# Side chains at the interface of a minibinder and an FMN reductase

A tryptophan closes the chain of the NADPH-dependent FMN reductase from Aquitalea magnusonii, and it marked one edge of the site studied here. The helix leading up to it offered a stretch of alanine, leucine and valine, with glutamates and an arginine farther back.

Target sequence: MKQLLIVYASQTGHTLQLVDALCLPLLPLCAELHIHRLPAAEAGLDDLLAADAIVLATPENFGYMAGKVKDFFDRTYYPAQGKTEGLPYLMLVSAGNDGLGALQAMRRIACGYGWKEVLPPLLAQGEVLPQHRERAMELGELLAAGMLVGRW

The binder had 64 residues and met this surface with two helices, joined by a long loop rich in aspartate.

Starting binder sequence: SSELKEILKERLVKIRERFEKKIAAGGGEDDDDDDDDDDDYYYFPDSQYEQIIEIIRELLEALS

Predicted complex (target, then binder):
Amino acid sequence: MKQLLIVYASQTGHTLQLVDALCLPLLPLCAELHIHRLPAAEAGLDDLLAADAIVLATPENFGYMAGKVKDFFDRTYYPAQGKTEGLPYLMLVSAGNDGLGALQAMRRIACGYGWKEVLPPLLAQGEVLPQHRERAMELGELLAAGMLVGRW
Amino acid sequence: SSELKEILKERLVKIRERFEKKIAAGGGEDDDDDDDDDDDYYYFPDSQYEQIIEIIRELLEALS
């Protein structure tokens, strides 16, 4: 059984729409894939250490990730040191602007853990549109397929 | 399982077809010149479309 951890923060529901779309095509795979979907404030070291892949989903707030996502990193970085090298990750960002601050900050932190960016991030600027949801579904399917076949 | 492999193959082929169709519709760069215009609203640079298609090829090979 493969474990997909999803750590998310959402204020207006935009980020949640992306997470919902990512998860929807994966529901039929539940015999082979467990989706552990947690608000960032509730996710911790044990969840991270059990993960075969992680999705980080956040709005961009003030040019950065949501504070609860940063707090997840602050709580888990040193305790996870040496224990999560090579962990596949994927980023989902909702933003009123370009979202690059959140993406670049999370990528830098993920590099510090030794995680592997196996798929490009999804950035949804403005309202969450059908094409954003379609891309989230595609990324979810690709992430899961790679987990199940052992590609990452 | 054999059933799981078939489901994954069908999904991956459909994703590849959608990506190839988006490239063919002129959504990506048609020019191989060093144009680094990051203002493209497809949310993926052209190199990332190619990266994803290569990933799909590898996944399909693993499932064969």
């Amino acid at each position: 059984m493969k474990q997909l951890l999803i750590v998310y923060a959402s204020q207006t529901g935009h980020t949640l729409q992306l997470v919902d779309a990512l998860c929807l095509p994966l529901l039929p795979l539940c015999a082979e894939l467990h989706i552990h979907r947690l608000p960032a404030a509730e996710a911790g070291l044990d969840d991270l250490l059990a993960a075969d892949a992680i999705v980080l989903a956040t709005p961009e707030n003030f040019g950065y990730m949501a504070g609860k996502v940063k707090d997840f990193f602050d709580r888990t970085y040193y305790p996870a040191q040496g224990k999560t090298e090579g962990l596949p990750y994927l980023m989902l960002v909702s933003a009123g602007n370009d979202g690059l601050g959140a993406l670049q900050a999370m990528r830098r932190i993920a590099c510090g853990y030794g995680w592997k960016e196996v798929l490009p991030p999804l950035l949804a600027q403005g309202e969450v549109l059908p094409q954003h949801r379609e891309r989230a579904m595609e990324l979810g399917e690709l992430l899961a397929a790679g987990m199940l076949v052992g590609r990452w | 399982s054999s059933e799981l492999k078939e489901i994954l193959k069908e999904r991956l082929v459909k994703i590849r077809e959608r990506f190839e169709k988006k490239i063919a519709a002129g959504g990506g760069e048609d020019d191989d010149d060093d144009d680094d215009d990051d203002d493209d609203y497809y949310y993926f640079p052209d190199s990332q479309y190619e990266q994803i298609i290569e990933i799909i090829r590898e996944l399909l090979e693993a499932l064969s």

Each step made one replacement in the parent sequence, meaning the best design up to that point, and was judged against it. However plausible they seem, all the structures and binding effects described here were computed, and none was measured.

## Along the first helix

Step 1 was R11L, and predicted affinity stayed about level. The binder's R11 had donated a hydrogen bond to the backbone of target P25 and rested against target E141. Leucine kept the E141 contact but could not make the hydrogen bond, and some packing elsewhere also lapsed. That bond apparently contributed little, and the parent sequence stayed as it was.

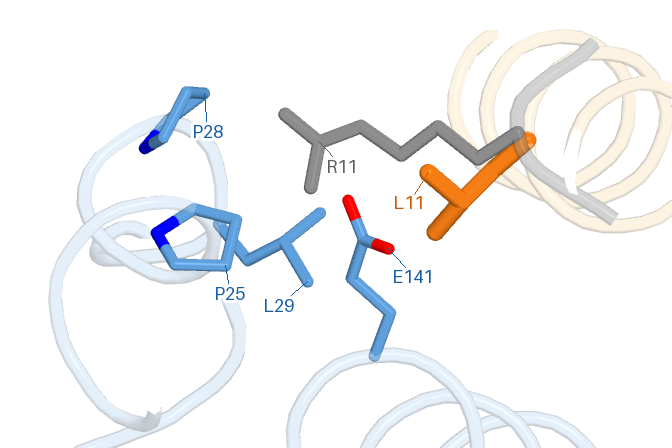
R11L beside target P25 and E141, with the old side chain in gray, the new one in orange and target residues in blue. Only one of the repeated predictions is pictured each time, with dashes for its possible hydrogen bonds; the description keeps to bonds found in a majority of the models.

In step 2, L8V left predicted binding essentially unchanged and was not adopted. The binder's L8 had sat against target A145 and L148. The shorter valine held on to A145 and traded L148 for target L29, so it still found nonpolar partners. Elsewhere, hydrogen bonds appeared from binder S1 to target E32 and from binder Y49 to target R135.

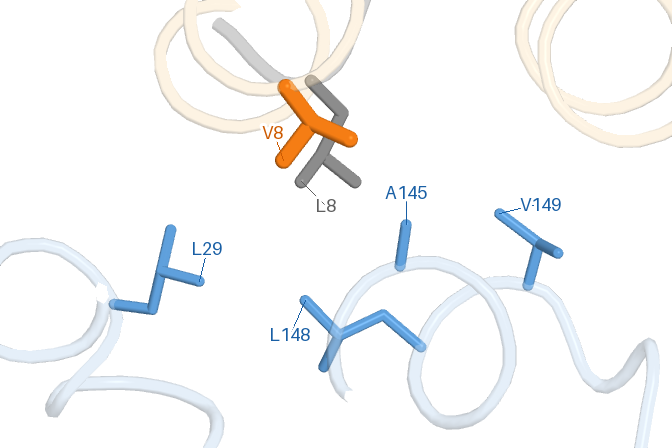
L8V among target L29, A145, L148 and V149.

Step 3 tried L8A, and predicted affinity fell sharply. Alanine's lone methyl group made no lasting contact with the target, where leucine had reached both A145 and L148. Read alongside valine, this suggested that the position could spare a little bulk but needed enough to reach the hydrophobic patch. L8 was retained.

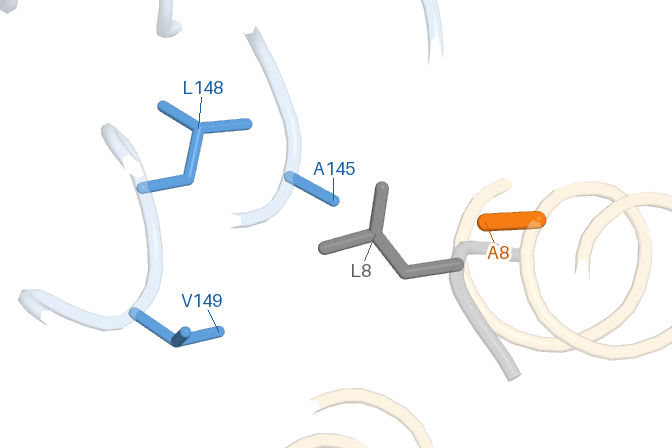
L8A facing target A145, L148 and V149.

## The second helix and the polar rim

With L59M in step 4, predicted binding was stronger. The binder's L59, in the second helix, had touched target A145 and R151. Methionine kept both and also reached target V149, which binder A62 stopped touching. Its longer, unbranched side chain may have followed this surface more closely. Binder I52 also gained contact with target L142, and binder Y49 formed a hydrogen bond to target R135. This design became the parent sequence.

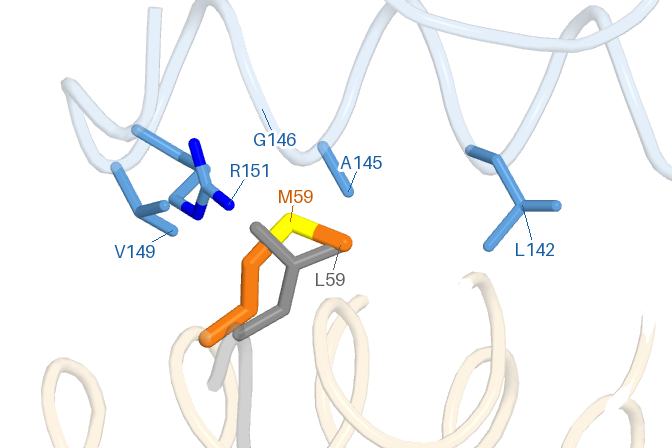
L59M with target A145, V149 and R151 nearby.

Step 5, I56L, lowered predicted affinity and was dropped. Either side chain lay against target L142, but with leucine the binder's I15 lost its own contact with L142, and its F44 came away from target P120. Isoleucine and leucine differ only in where they branch, so shape was the likely cause, perhaps acting through the neighbouring packing.

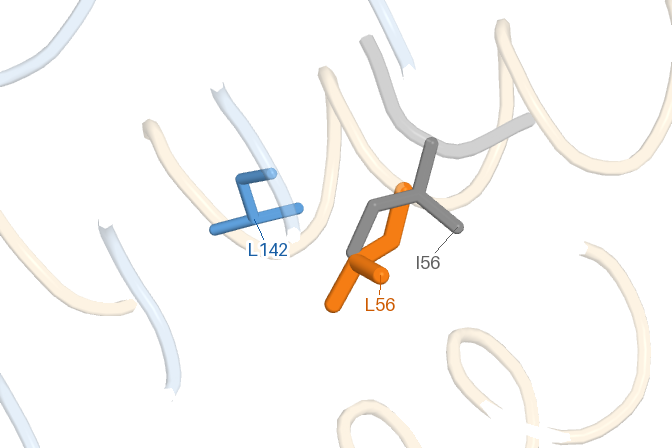
I56L next to target L142.

The loop replacement D40N, in step 6, made no appreciable difference to predicted binding. The binder's D40 had only grazed target Q131 and R135, and the neutral asparagine had no consistent partner. A charge so loosely engaged seemed to matter little, and the parent sequence kept its aspartate.

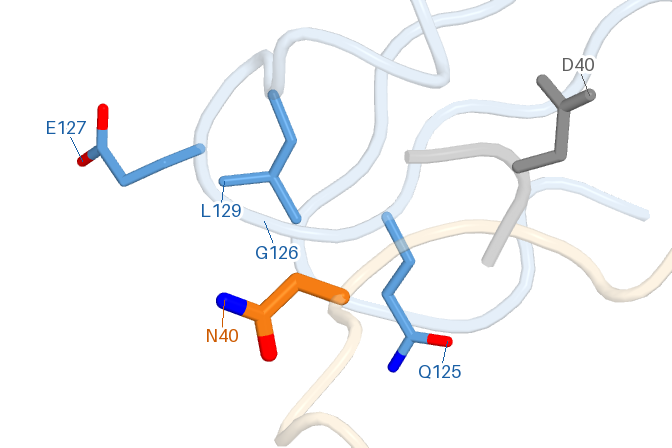
D40N near target Q125, E127 and L129, with the old binder superimposed on the new pose.

After E58Q in step 7, the design was about as likely to bind as before, by the model. The salt bridge from binder E58 to target R151 became a hydrogen bond from glutamine, and binder F44 picked up target L139. A neutral polar partner appeared to serve the arginine about as well as a charged one. The replacement was not carried forward.

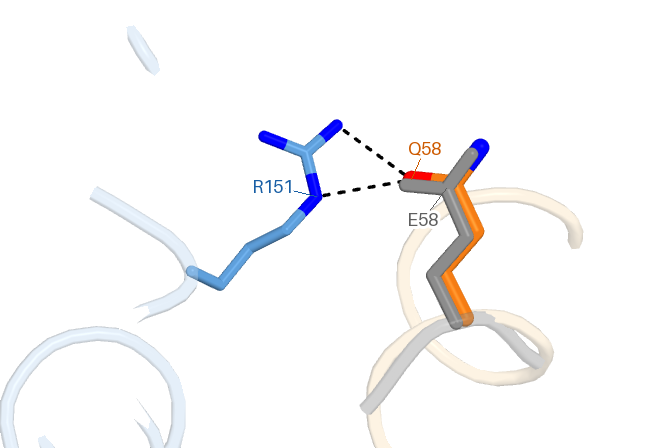
E58Q opposite target R151.

Step 8 made F19M in the first helix, and predicted affinity held steady. Phenylalanine and methionine alike only brushed target R135 and E138. Contacts shifted around them: among other changes, binder K22 paired with target E134, and binder Q48 took over from Y49 in hydrogen bonding to target R135. These exchanges brought no evident net gain, so F19 stayed.

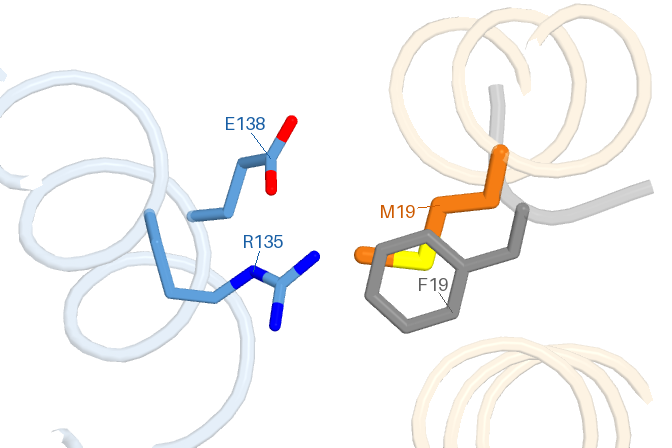
F19M alongside target R135 and E138.

Y49G, in step 9, also left predicted binding much the same. Removing this side chain from the second helix erased its hydrogen bond to target R135, and binder F44 and I52 lost some packing. Exposed hydrogen bonds compete with water, which may be why this one was dispensable. The parent sequence kept Y49.

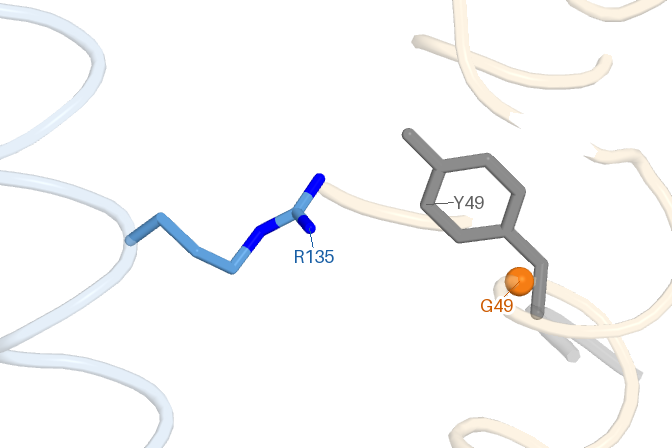
Y49G beside target R135.

## The target's C-terminal patch and the binder's loop

In step 10, I55F made predicted binding much weaker. The binder's I55, in the second helix, had leaned on target R151 and the terminal tryptophan, W152. Phenylalanine touched the same residues, but binder M59 lost its contact with R151. The large, rigid ring may have crowded this corner, although the contacts alone did not explain so large a loss. I55 was kept.

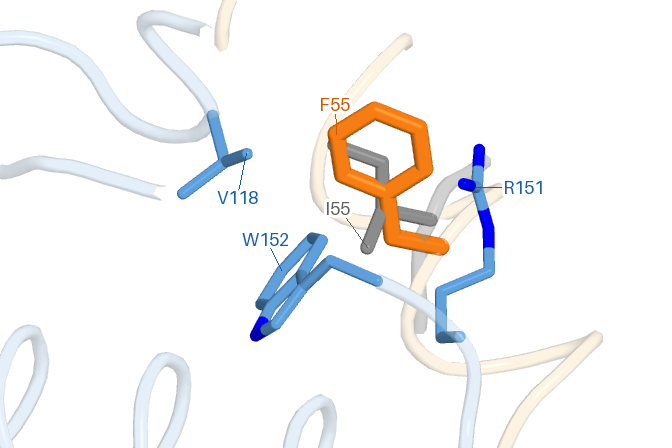
I55F with target V118, R151 and W152.

Step 11 was L8Q, for which predicted affinity was far lower. Glutamine merely skimmed target L29, A145 and L148, whereas leucine had settled against the latter two. Glutamine has ample length, so its polar amide was probably the difficulty. Together with valine and alanine, it pointed to a need for both nonpolar character and sufficient size, and leucine remained.

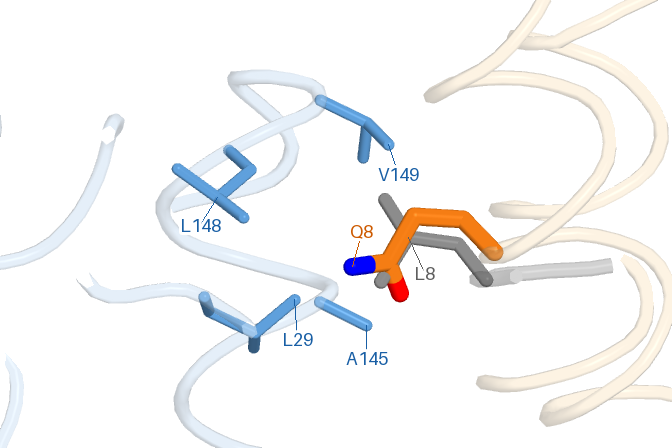
L8Q amid target L29, A145, L148 and V149.

Predicted affinity hardly moved with D39L in step 12. The binder's D39, in the loop, had made only glancing contact with target Q131, and leucine found no stable partner. A hydrophobic side chain presumably had little to offer without a surface to cover, and it was not adopted.

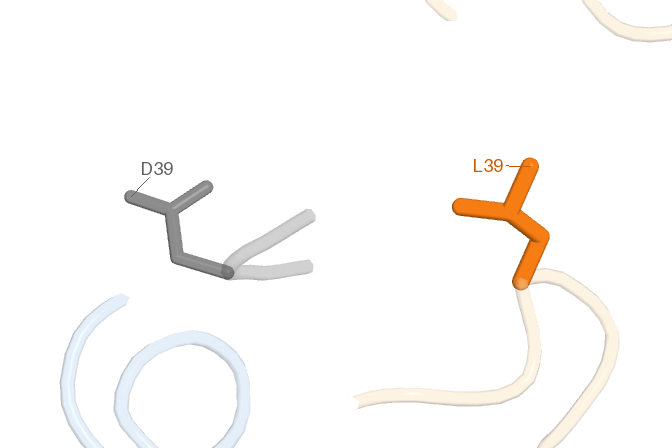
D39L with the old binder superimposed on the new pose and no target residue near enough to show.

Step 13 introduced M59T, and the design became much less likely to bind, by the model. The binder's methionine had spanned target A145, V149 and R151, but threonine reached only A145. Across threonine, leucine and methionine, predicted affinity followed how much of this patch was covered. Threonine's polarity and weaker preference for helices may have added to the cost. M59 stayed in place.

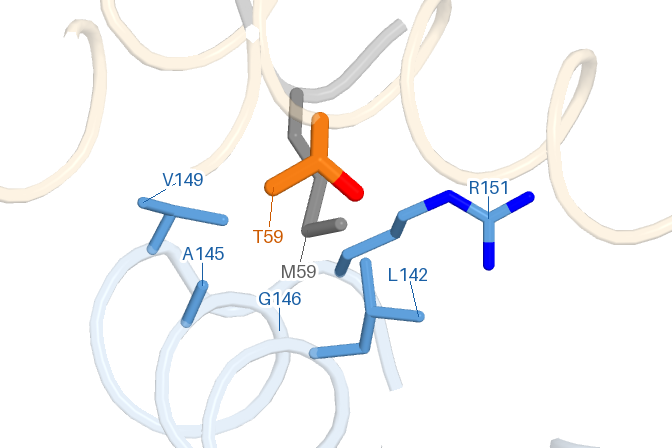
M59T facing target A145, V149 and R151.

With F44Y in step 14, predicted affinity rose. The binder's F44, in the loop, had lain against target P120 and R135. Tyrosine preserved that packing and added a hydrogen bond to the backbone of target P121. The ring was probably already well placed to present a hydroxyl group, so the new bond needed little rearrangement. The parent sequence now carried L59M+F44Y.

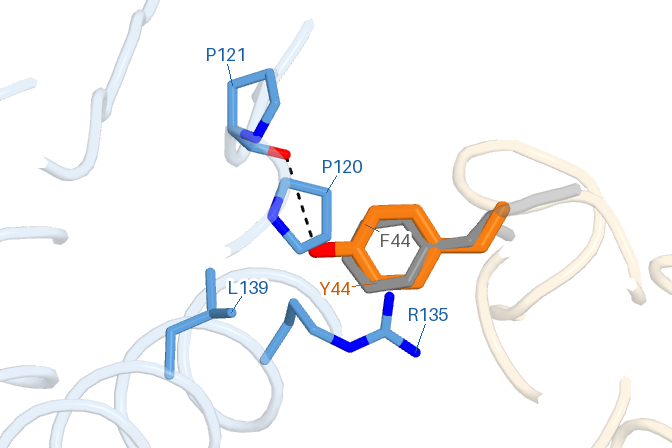
F44Y among target P120, P121, R135 and L139.

Step 15, L63K, weakened predicted binding greatly and was discarded. Near the end of the binder's second helix, L63 had covered target V149, while lysine made no persistent contact. A salt bridge appeared between binder R18 and target E134 but evidently did not compensate. Even this close to the end of the chain, nonpolar packing seemed to matter.

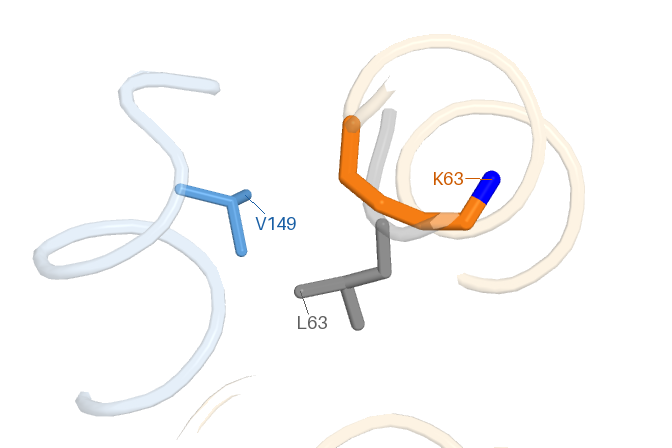
L63K next to target V149.

## The first helix and the target's glutamates

Step 16 tried R11I, with predicted binding about equal to that of the parent sequence. By then the binder's R11 had a salt bridge to target E141 as well as its hydrogen bond to the backbone of target P25. Isoleucine gave up both and simply rested on E141, while the binder's loop gained contacts with target Q125 and Q131. As with leucine earlier, the arginine's polar bonds looked replaceable, but nothing was gained and R11 remained.

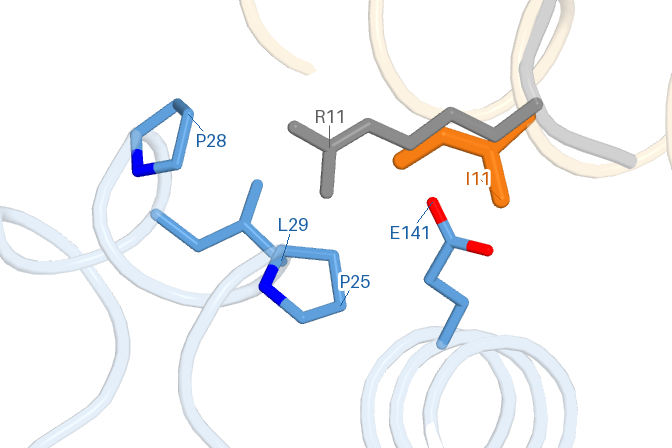
R11I near target P25, P28, L29 and E141.

In step 17, I15K brought a steep fall in predicted affinity. The binder's I15 had fitted against target E138, E141 and L142. Lysine kept the latter two and formed a salt bridge with E141, yet it lost E138, and binder I52 came off L142. Placing a charge beside that leucine probably cost more in lost hydration than the ion pair returned. The replacement was rejected.

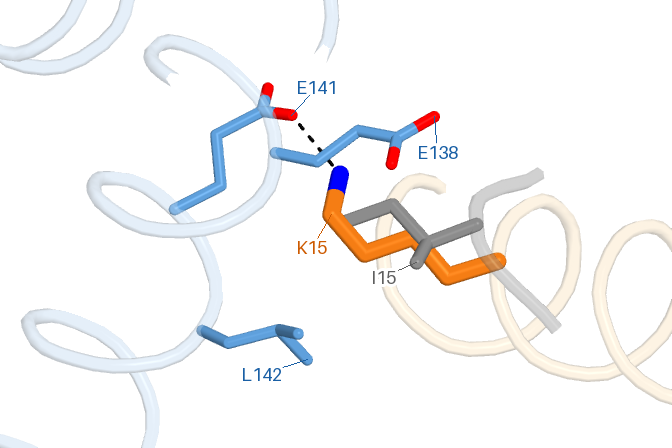
I15K with target E138, E141 and L142.

I15F followed in step 18, and predicted binding was again far weaker. Phenylalanine touched the same target residues as isoleucine. Some contacts formed elsewhere, but binder L12 lost target A145 and binder Y44 lost target P120, suggesting that the ring had disturbed how the binder sat. With lysine, this implied that the position favored a side chain both compact and nonpolar. I15 was retained.

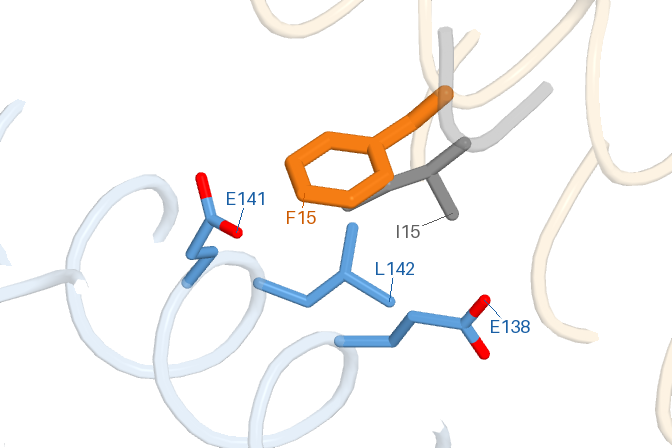
I15F against target E138, E141 and L142.

Step 19 made L4K, and predicted affinity was lower. At the start of the binder's first helix, L4 had touched target E32 and L148. Lysine stayed against E32 and formed a salt bridge with it, but let go of L148. The nonpolar contact was apparently worth more than an ion pair at the edge of the site, so L4 stayed.

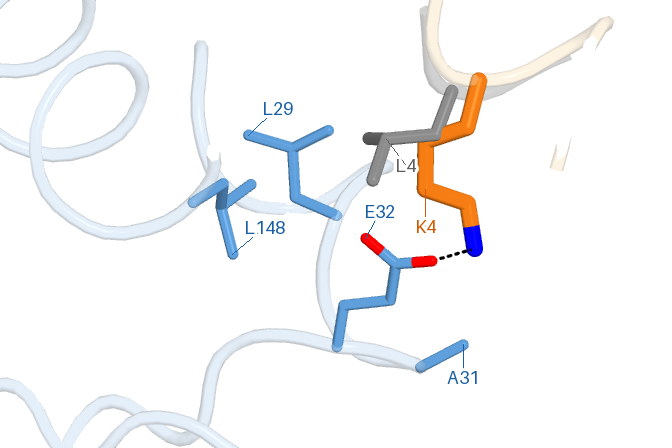
L4K beside target L29, E32 and L148.

## The interface as a whole

The best design overall carried L59M+F44Y. Its predicted affinity was far higher than that of the starting binder, and its interface was modelled with confidence.

Final binder sequence: SSELKEILKERLVKIRERFEKKIAAGGGEDDDDDDDDDDDYYYYPDSQYEQIIEIIREMLEALS

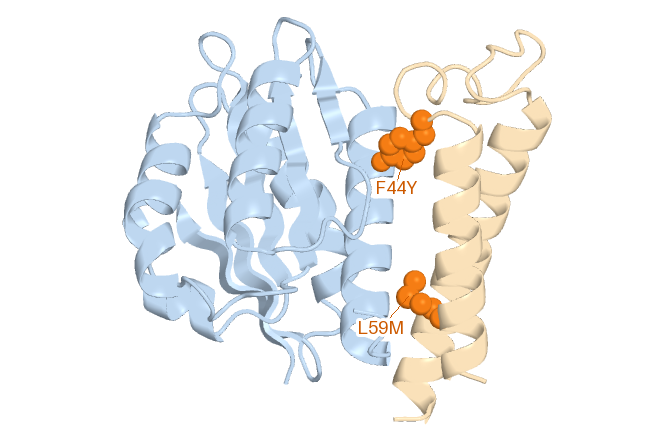
The whole final complex, with the target in pale blue, the binder in pale orange and the side chains from L59M+F44Y as orange spheres.

The predictions favored a closely fitted nonpolar face laid along the target's last helix and tail. On the binder's first helix, that meant leucine at position 4 for target L148, leucine or valine at position 8 for target A145, and isoleucine at position 15 for target L142 and the glutamates beside it. On the second helix, it meant isoleucine at position 55 for target R151 and W152, isoleucine at 56 for target L142, methionine at 59 spanning target A145, V149 and R151, and leucine at 63 over V149. In the loop, they favored tyrosine at position 44, which combined ring packing with a hydrogen bond to the target backbone.

Binder positions 11, 19, 39, 40, 49 and 58 tolerated the individual replacements tried, even when these removed a salt bridge or hydrogen bond. The changes to avoid, by these predictions, were very short or polar side chains at 8 and 59, phenylalanine at 15 and 55, leucine at 56, and lysine at 4, 15 or 63. Even where a target glutamate offered a salt bridge, the predictions favored keeping a nonpolar side chain that already fitted.